# Mutational analysis of a minibinder against a DUF1285 protein

The target is a DUF1285 domain-containing protein from an Oceanospirillaceae bacterium.

Target sequence: MLDDLIKQAQQIPDYPLASWTPEFKGDMDLVVEANGTWIHQGQPIVKTKIMQLFSRLLQRQNSGDYWLMTPVEAFSITVEDLPFTIVSADQTTVDTVAQWQFTSNCGDQICLLSPNQLQVTLDELGQPQPQLLVRDGLWARISRSVFFQLAMACDTVQTKTGPRAILVSAGVKYDFGAI

Starting minibinder: SRRDREEIMELFREVLELLRSGEVRDREEMDMLISRVISLLAAEPDLRFEVQMLAFFMDDDDDDDDDDLEELSDDVIQLLEIFLDFFERRRRHR

Backbone model:
């Protein structure tokens, strides 16, 4: 029935991307800018729901290319930095232990529970550039405002090479780099 | 098929023109238009993701969101433009 079809279709999709063998159809004019803005044919996508829906179709190829995938076709897109951006963070308490939860620009919720979820790289100026695992080889750049929030929550730990910023989440220590 | 793809593209272009012209006057007309588009596409298994994306705009329980018809219309327009890009790129790689 049409009403039941609409109600079922309104659930946020969890697509089985790994089971699809689509035909690659080339590049489409879709750019994920370094700041997290999605640009289609030169026009920004301003509605988060549209970005959220299309982000469910993203897969990173072993080559490092990013594809939007359907069951039958795939298109490469341009990603300037990372496909997601972390736009907010909250510290919560679970059984008296503090942990951090993050929200991406596409609505993904990520709890920081294990070391493999966070990587810190350096930019061309040697500045720390943390990134957070969203899913399946797709990473988010931690935004500048969230980075400052996390830095204020870090402990300063003295080491033989100087002071380092250490973030704690769910009892795990994360090295955010030299101060 | 190629012919069915061209008919779907023409449907999307006709809906875009209707939305851009301001012929849709209230939320109930918008919901009826989106519902009819979904109904026409739902028989095509290759288009289920397009149907699903359109269905997110049929959420009647989201009254706290921007209920401005103009903003909803702009969002649907942008979505349909992306769908047309999918169909045009499929055609270009023949």
């Amino acid at each position: 029935m049409l009403d039941d079809l609409i109600k079922q279709a309104q659930q946020i999709p969890d697509y089985p991307l790994a089971s699809w063998t689509p035909e690659f159809k080339g590049d489409m004019d879709l750019v994920v800018e370094a700041n997290g803005t999605w640009i289609h044919q030169g026009q920004p996508i301003v509605k988060t729901k549209i970005m959220q829906l299309f982000s469910r179709l993203l897969q990173r190829q072993n080559s490092g290319d990013y594809w939007l995938m359907t069951p039958v076709e795939a298109f490469s897109i341009t990603v300037e930095d990372l496909p997601f951006t972390i736009v907010s963070a909250d510290q919560t308490t679970v059984d008296t232990v503090a942990q951090w939860q993050f929200t991406s620009n596409c609505g993904d919720q990520i709890c920081l529970l294990s070391p493999n979820q966070l990587q810190v790289t350096l930019d061309e100026l040697g500045q720390p550039q943390p990134q957070l695992l969203v899913r399946d080889g797709l990473w988010a750049r931690i935004s500048r405002s969230v980075f400052f929030q996390l830095a204020m929550a870090c402990d300063t730990v003295q080491t033989k090479t100087g002071p380092r910023a250490i973030l704690v989440s769910a009892g795990v220590k994360y090295d955010f780099g030299a101060i | 098929s190629r012919r069915d793809r061209e008919e779907i593209m023409e449907l999307f272009r006709e809906v875009l023109e209707l939305l851009r012209s301001g012929e849709v006057r209230d939320r109930e007309e918008m919901d009826m238009l989106i519902s009819r588009v979904i109904s026409l596409l739902a028989a095509e298994p290759d288009l289920r993701f397009e149907v699903q994306m359109l269905a997110f705009f049929m959420d009647d329980d989201d009254d706290d969101d921007d209920d401005d018809l103009e903003e909803l219309s702009d969002d649907v327009i942008q979505l349909l433009e992306i769908f047309l890009d999918f169909f045009e790129r499929r055609r270009r790689h023949r």

All structures here are modeled, and every binding outcome is predicted from them rather than measured.

## Helix 4 and neighboring positions

In round 1, F86M is predicted to improve binding. Phe86, on binder helix 4, rests against target Met28, Phe54, Leu68 and Phe75. Methionine keeps only Met28 and Phe75, and binder Phe56 loses its backbone hydrogen bond to target Lys49. The contacts alone do not explain the gain, although a flexible chain may fit this nonpolar patch more easily than a ring. The mutant becomes the running best.

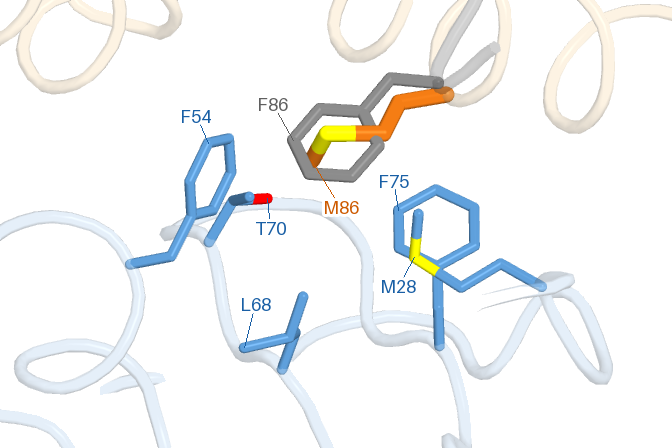
F86M, with the old side chain in gray, the new one in orange, and target Met28, Phe54, Leu68, Thr70 and Phe75 in blue. These views use one predicted model apiece and draw its polar contacts as dashes; only those that persist from model to model count as bonds in the text.

Round 2 combines M58I, L79D and R89G, and predicted affinity decreases sharply. In the running best, Met58 on helix 3 touches target Ile6, and Leu79 on helix 4 touches target Phe54. Arg89, just beyond helix 4, hydrogen-bonds to the target's Asp27 backbone and lies against its Met28 and Phe75. The mutant cannot be placed reliably, so its contacts are unknown. A charge beside Phe54 or the loss of the arginine could each be costly, but their effects cannot be separated. The set is discarded.

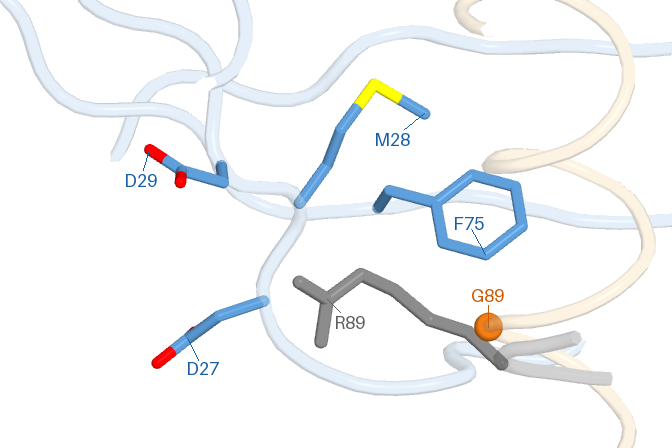
R89G, with target Asp27, Met28, Asp29 and Phe75.

D75H, in round 3, leaves predicted binding about the same. Both side chains at this helix 4 position touch target Lys47, and in the mutant binder Asp64 forms a salt bridge with that lysine, perhaps offsetting the removed charge. The running best is unchanged.

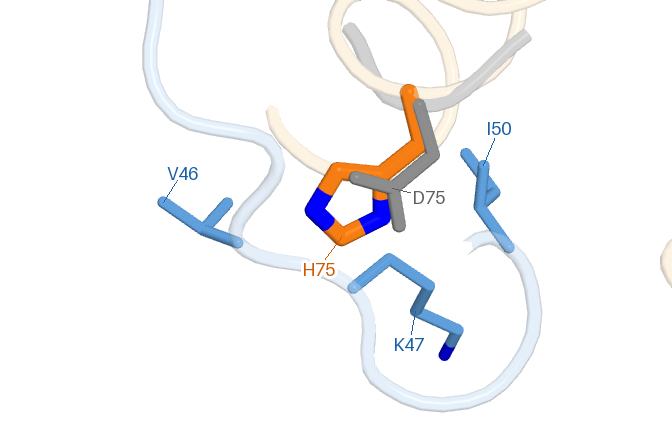
D75H, with target Val46, Lys47 and Ile50.

In round 4, the combination of E50Y, D75H and R89K is favored by the calculation. Glu50 on helix 3 has no stable partner, whereas tyrosine grazes target Thr70 and Glu73. His75 stays against target Lys47. Lys89 keeps the target's Asp27 backbone bond and Phe75 contact, but leans on Asp27 in place of Met28.

Elsewhere, binder Phe49 reaches target Thr70, and the backbones of binder Phe56 and Phe57 hydrogen-bond to target Lys49. Binder Gln52 and Ala55 stop packing against target Ala9, and Gln52 loses its bond to target Tyr15. Since D75H alone is neutral, the gain probably requires at least one of the other mutations. All three are carried forward.

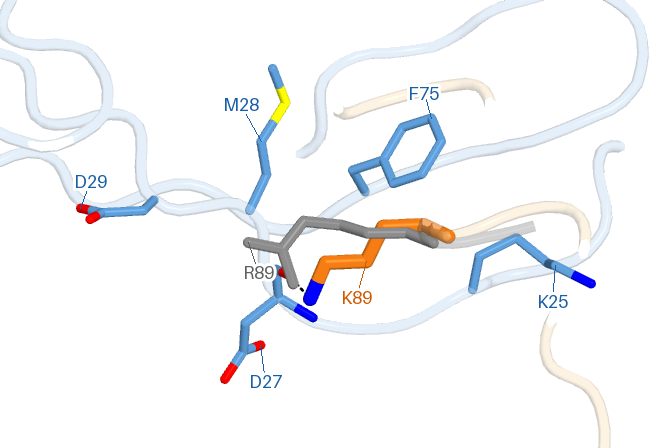
R89K, with target Lys25, Asp27, Met28, Asp29 and Phe75.

## Helix 3 and the segments before it

Predicted affinity increases with F49I in round 5. At this helix 3 position, isoleucine meets the same target residues as phenylalanine: Tyr15, Trp20, Leu57, Thr70 and Pro71. The partners therefore do not explain the difference, but a compact, branched side chain may sit more comfortably among the target's rings. F49I joins the running best.

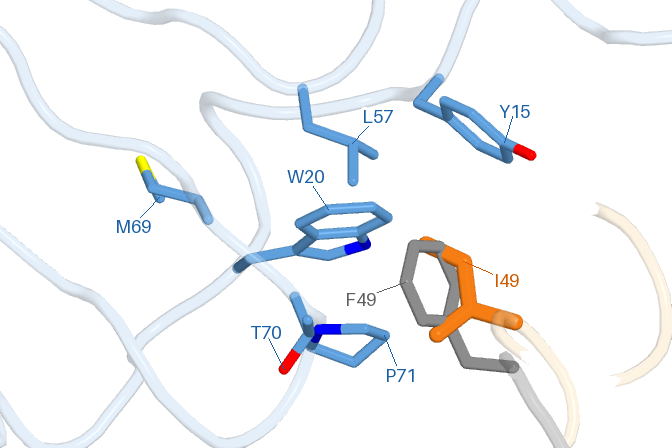
F49I, with target Tyr15, Trp20, Leu57, Met69, Thr70 and Pro71.

Round 6 introduces M53W, which is predicted to impair binding. Met53, one turn further along helix 3, lies against target Leu53, Phe54 and Leu57. Tryptophan keeps the leucines and hydrogen-bonds to target Tyr15, but gives up Phe54. Binder Ile49 also loses target Leu57 and Thr70, and binder Phe56 loses target Leu53. The bulky indole appears to disturb more packing than its hydrogen bond repays, and Met53 is retained.

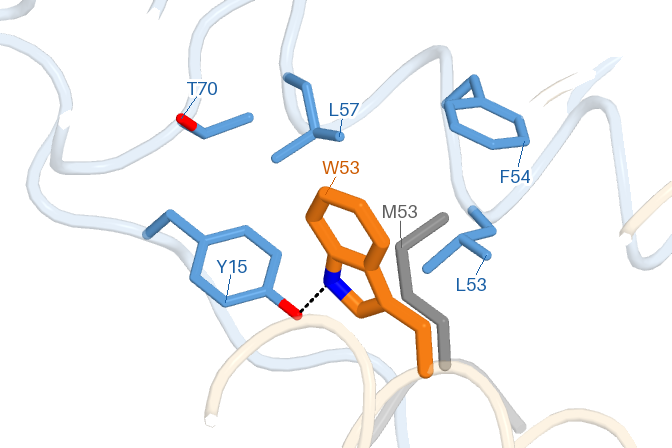
M53W, with target Tyr15, Leu53, Phe54, Leu57 and Thr70.

With E29G, S35G and V51A in round 7, predicted affinity holds steady. On helix 2, position 29 has no lasting contact in either form, and Gly35 loses serine's faint contact with target Leu2. On helix 3, Ala51 likewise loses valine's light touch on target Ala9. These side chains seem peripheral to the interface, and none of the mutations is kept.

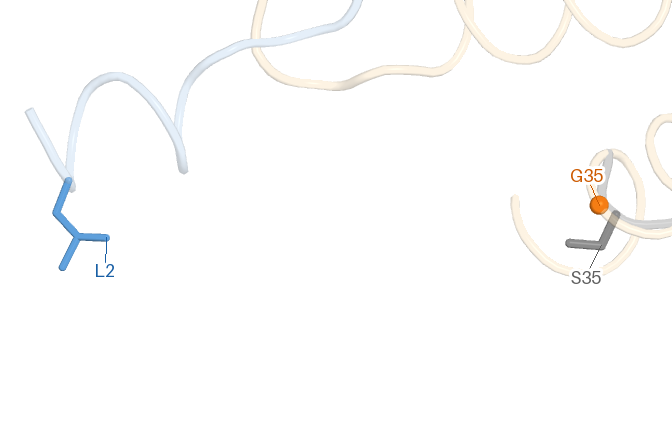
S35G, with target Leu2.

In round 8, F56E is neither favored nor disfavored. Phe56 on helix 3 contacts target Gln11, Ile12, Lys49 and Leu53. Glutamate loses Gln11, Ile12 and the backbone bond to Lys49, but stays against Lys49 and Leu53 and forms salt bridges with target Lys49 and Arg56. Charge pairing plausibly compensates for lost packing at a site with both basic and nonpolar neighbors. The running best keeps Phe56.

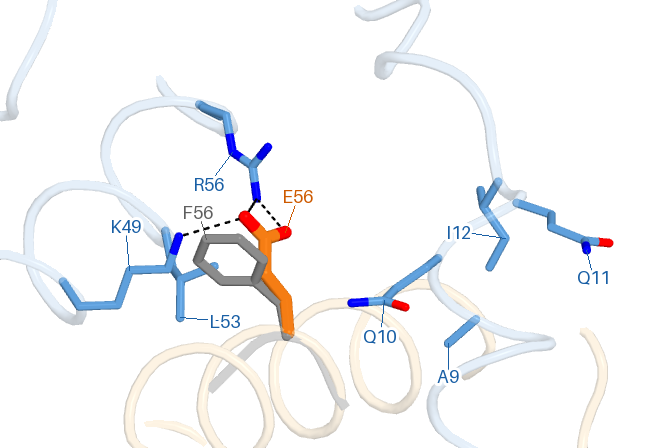
F56E, with target residues including Gln11, Ile12, Lys49, Leu53 and Arg56.

E44N, in round 9, makes no appreciable difference to predicted binding. Neither residue at this binder loop position engages the target consistently, which probably explains why the charge is dispensable. Glu44 stays.

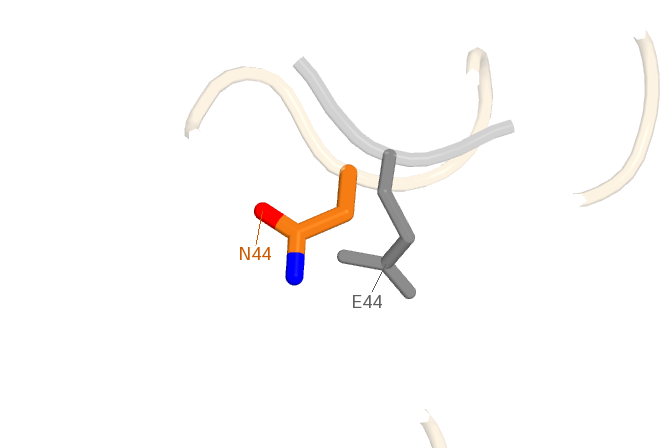
E44N, with no target residue near enough to be drawn.

## Helices 3 and 4 and their connecting loop

Round 10 brings together D62L, D64E and M86R, a set strongly disfavored by the calculation. In the running best, loop residue Asp62 forms a salt bridge with target Lys49, Asp64 brushes target Lys47, and Met86 nestles against target Met28, Leu68 and Phe75. No dependable model of the mutant complex emerges. Leucine cannot form the salt bridge, and arginine would bring charge to a nonpolar patch, so either may contribute. All three mutations are dropped.

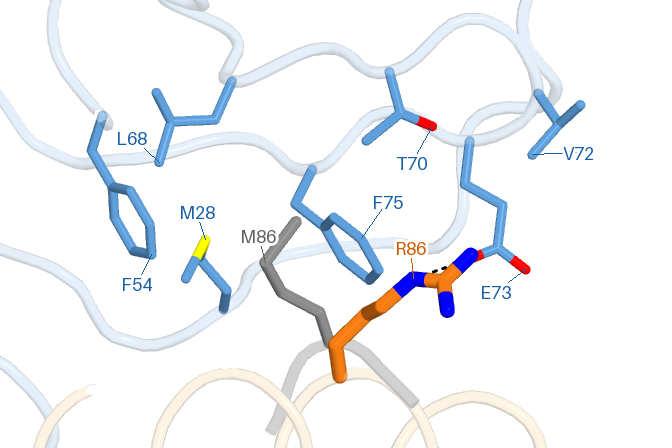
M86R, with target residues including Met28, Phe54, Leu68 and Phe75.

F57H, E81S and I82L together decrease predicted affinity in round 11. Phe57 on helix 3 touches target Lys49, Ile50 and Leu53, and the smaller, more polar histidine loses Leu53. On helix 4, position 81 only skims target His40 in either form, while Leu82 adds target Met28 and Ile45 to isoleucine's His40 and Phe54. Binder Ile49 also loses target Trp20. Poorer packing along helix 3 is a possible cause, although this round isolates no mutation. The running best stands.

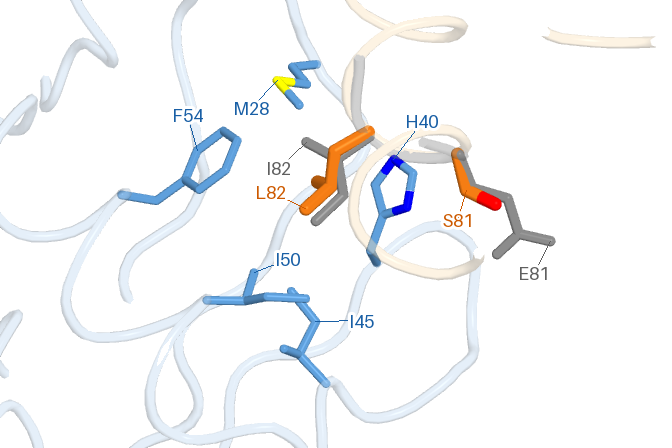
I82L and E81S, with target Met28, His40, Ile45, Ile50 and Phe54.

In round 12, I49Y, A55Q and F56Y are predicted to impair binding. All lie on helix 3. Tyr49 keeps target Tyr15 and Trp20 but loses Leu57, Thr70 and Pro71, and Gln55 loses alanine's contacts with target Ile6 and Ala9. Tyr56 preserves the phenylalanine's contacts and adds a hydrogen bond to the backbone of target Gln8. The larger, more polar residues at 49 and 55 may fit their sites poorly, outweighing that bond. The set is not adopted.

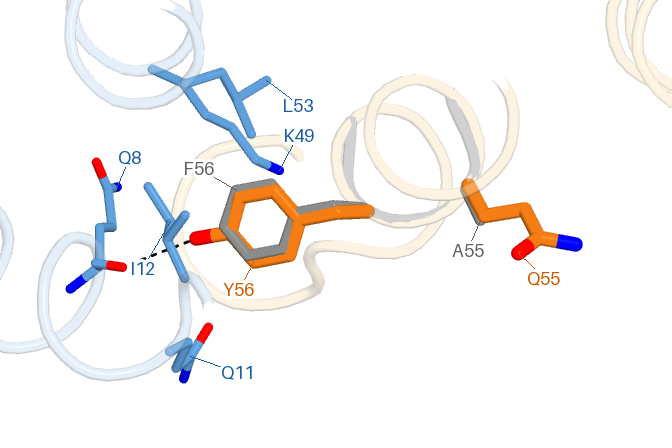
F56Y and A55Q, with the old binder laid onto the new pose beside target Gln8, Gln11, Ile12, Lys49 and Leu53.

Round 13 tests E81S alone, and predicted affinity is essentially unchanged. Glutamate and serine both make only glancing contact with target His40. The decrease in round 11 thus more likely involves F57H, I82L or the combination. Glu81 remains in the running best.

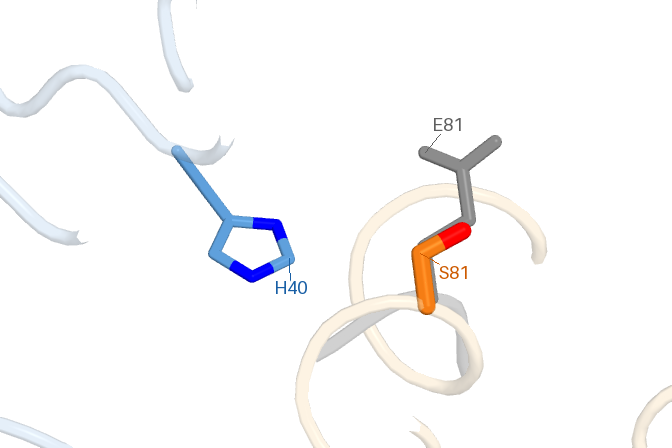
E81S, with target His40.

D85E, in round 14, is neutral in the calculation. Asp85 on helix 4 lies against target Met28 and His40 and hydrogen-bonds to the histidine. The longer glutamate keeps that bond, rests on target Met28 and Asp29, and adds bonds to target Gln41 and the Asp29 backbone. Meanwhile, binder Lys89 takes over the bond to the target's Asp27 backbone from binder Arg90. The added polar contacts may merely replace bonds to water, and Asp85 is kept.

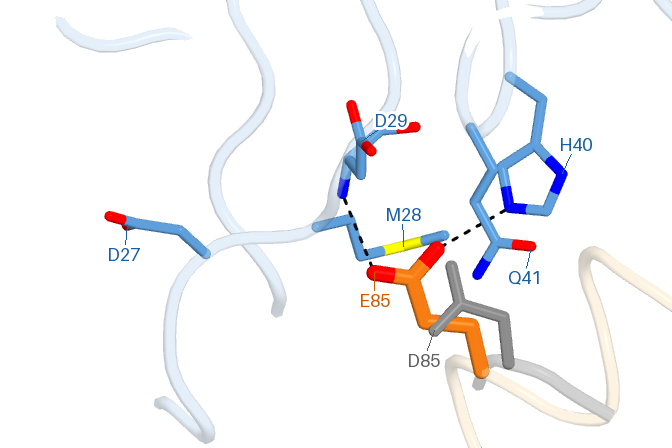
D85E, with target Asp27, Met28, Asp29, His40 and Gln41.

Round 15 combines D59F, Q78M and I82V, with little effect on predicted binding. Loop position 59 stays marginal, grazing target Ala9 instead of Gln10 and Lys49. On helix 4, Met78 trades glutamine's hydrogen bond to the target's Pro44 backbone for packing against its Val46 and Ile50. Val82 keeps target His40 and Phe54 and adds Met28. Gains and losses may cancel, and the mutations are not carried forward.

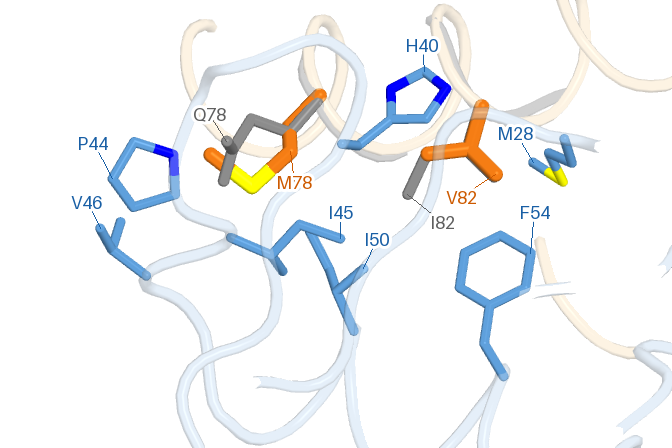
I82V and Q78M, with target Met28, His40, Pro44, Ile45, Val46, Ile50 and Phe54.

## The interface as a whole

The best design is that of round 5, carrying F49I, E50Y, D75H, F86M and R89K. Its predicted binding is far better than that of the starting design, and its interface is modeled with confidence.

Final sequence: SRRDREEIMELFREVLELLRSGEVRDREEMDMLISRVISLLAAEPDLRIYVQMLAFFMDDDDDDDDDDLEELSDHVIQLLEIFLDMFEKRRRHR

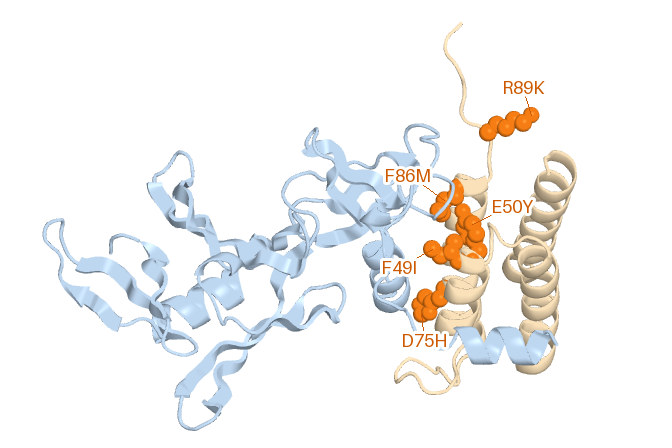
The final complex, with the target in pale blue, the binder in pale orange, and side chains that differ from the start as orange spheres.

The predictions favor a largely nonpolar face on binder helices 3 and 4. Single mutations support isoleucine over phenylalanine at 49, beside target Tyr15 and Trp20; methionine over tryptophan at 53, against target Leu53, Phe54 and Leu57; and methionine over phenylalanine at 86, against target Met28 and Phe75. In each case the aliphatic side chain is preferred to the larger aromatic one. Contacts and combined mutations suggest, less directly, keeping binder Ala55 small, Phe57 nonpolar, and Leu79, Ile82 and Phe83 hydrophobic around target Phe54.

At the rim, the favored model pairs binder Asp62 with target Lys49, binder Arg5 with target Glu73, and binder Asp85 with target His40, while a basic binder residue at 89 or 90 reaches the target's Asp27 backbone. Binder position 56 accepts phenylalanine or glutamate, and 85 accepts either acid. The mutations tried at 29, 35, 44, 51 and 81 matter little.

The predictions argue against extra bulk at binder positions 49 and 53, and an added hydrogen bond does not by itself raise predicted affinity. Above all, they disfavor placing a charge in the nonpolar face, at 79 or 86, while also removing a polar anchor at the rim, a pattern shared by the two largest predicted losses.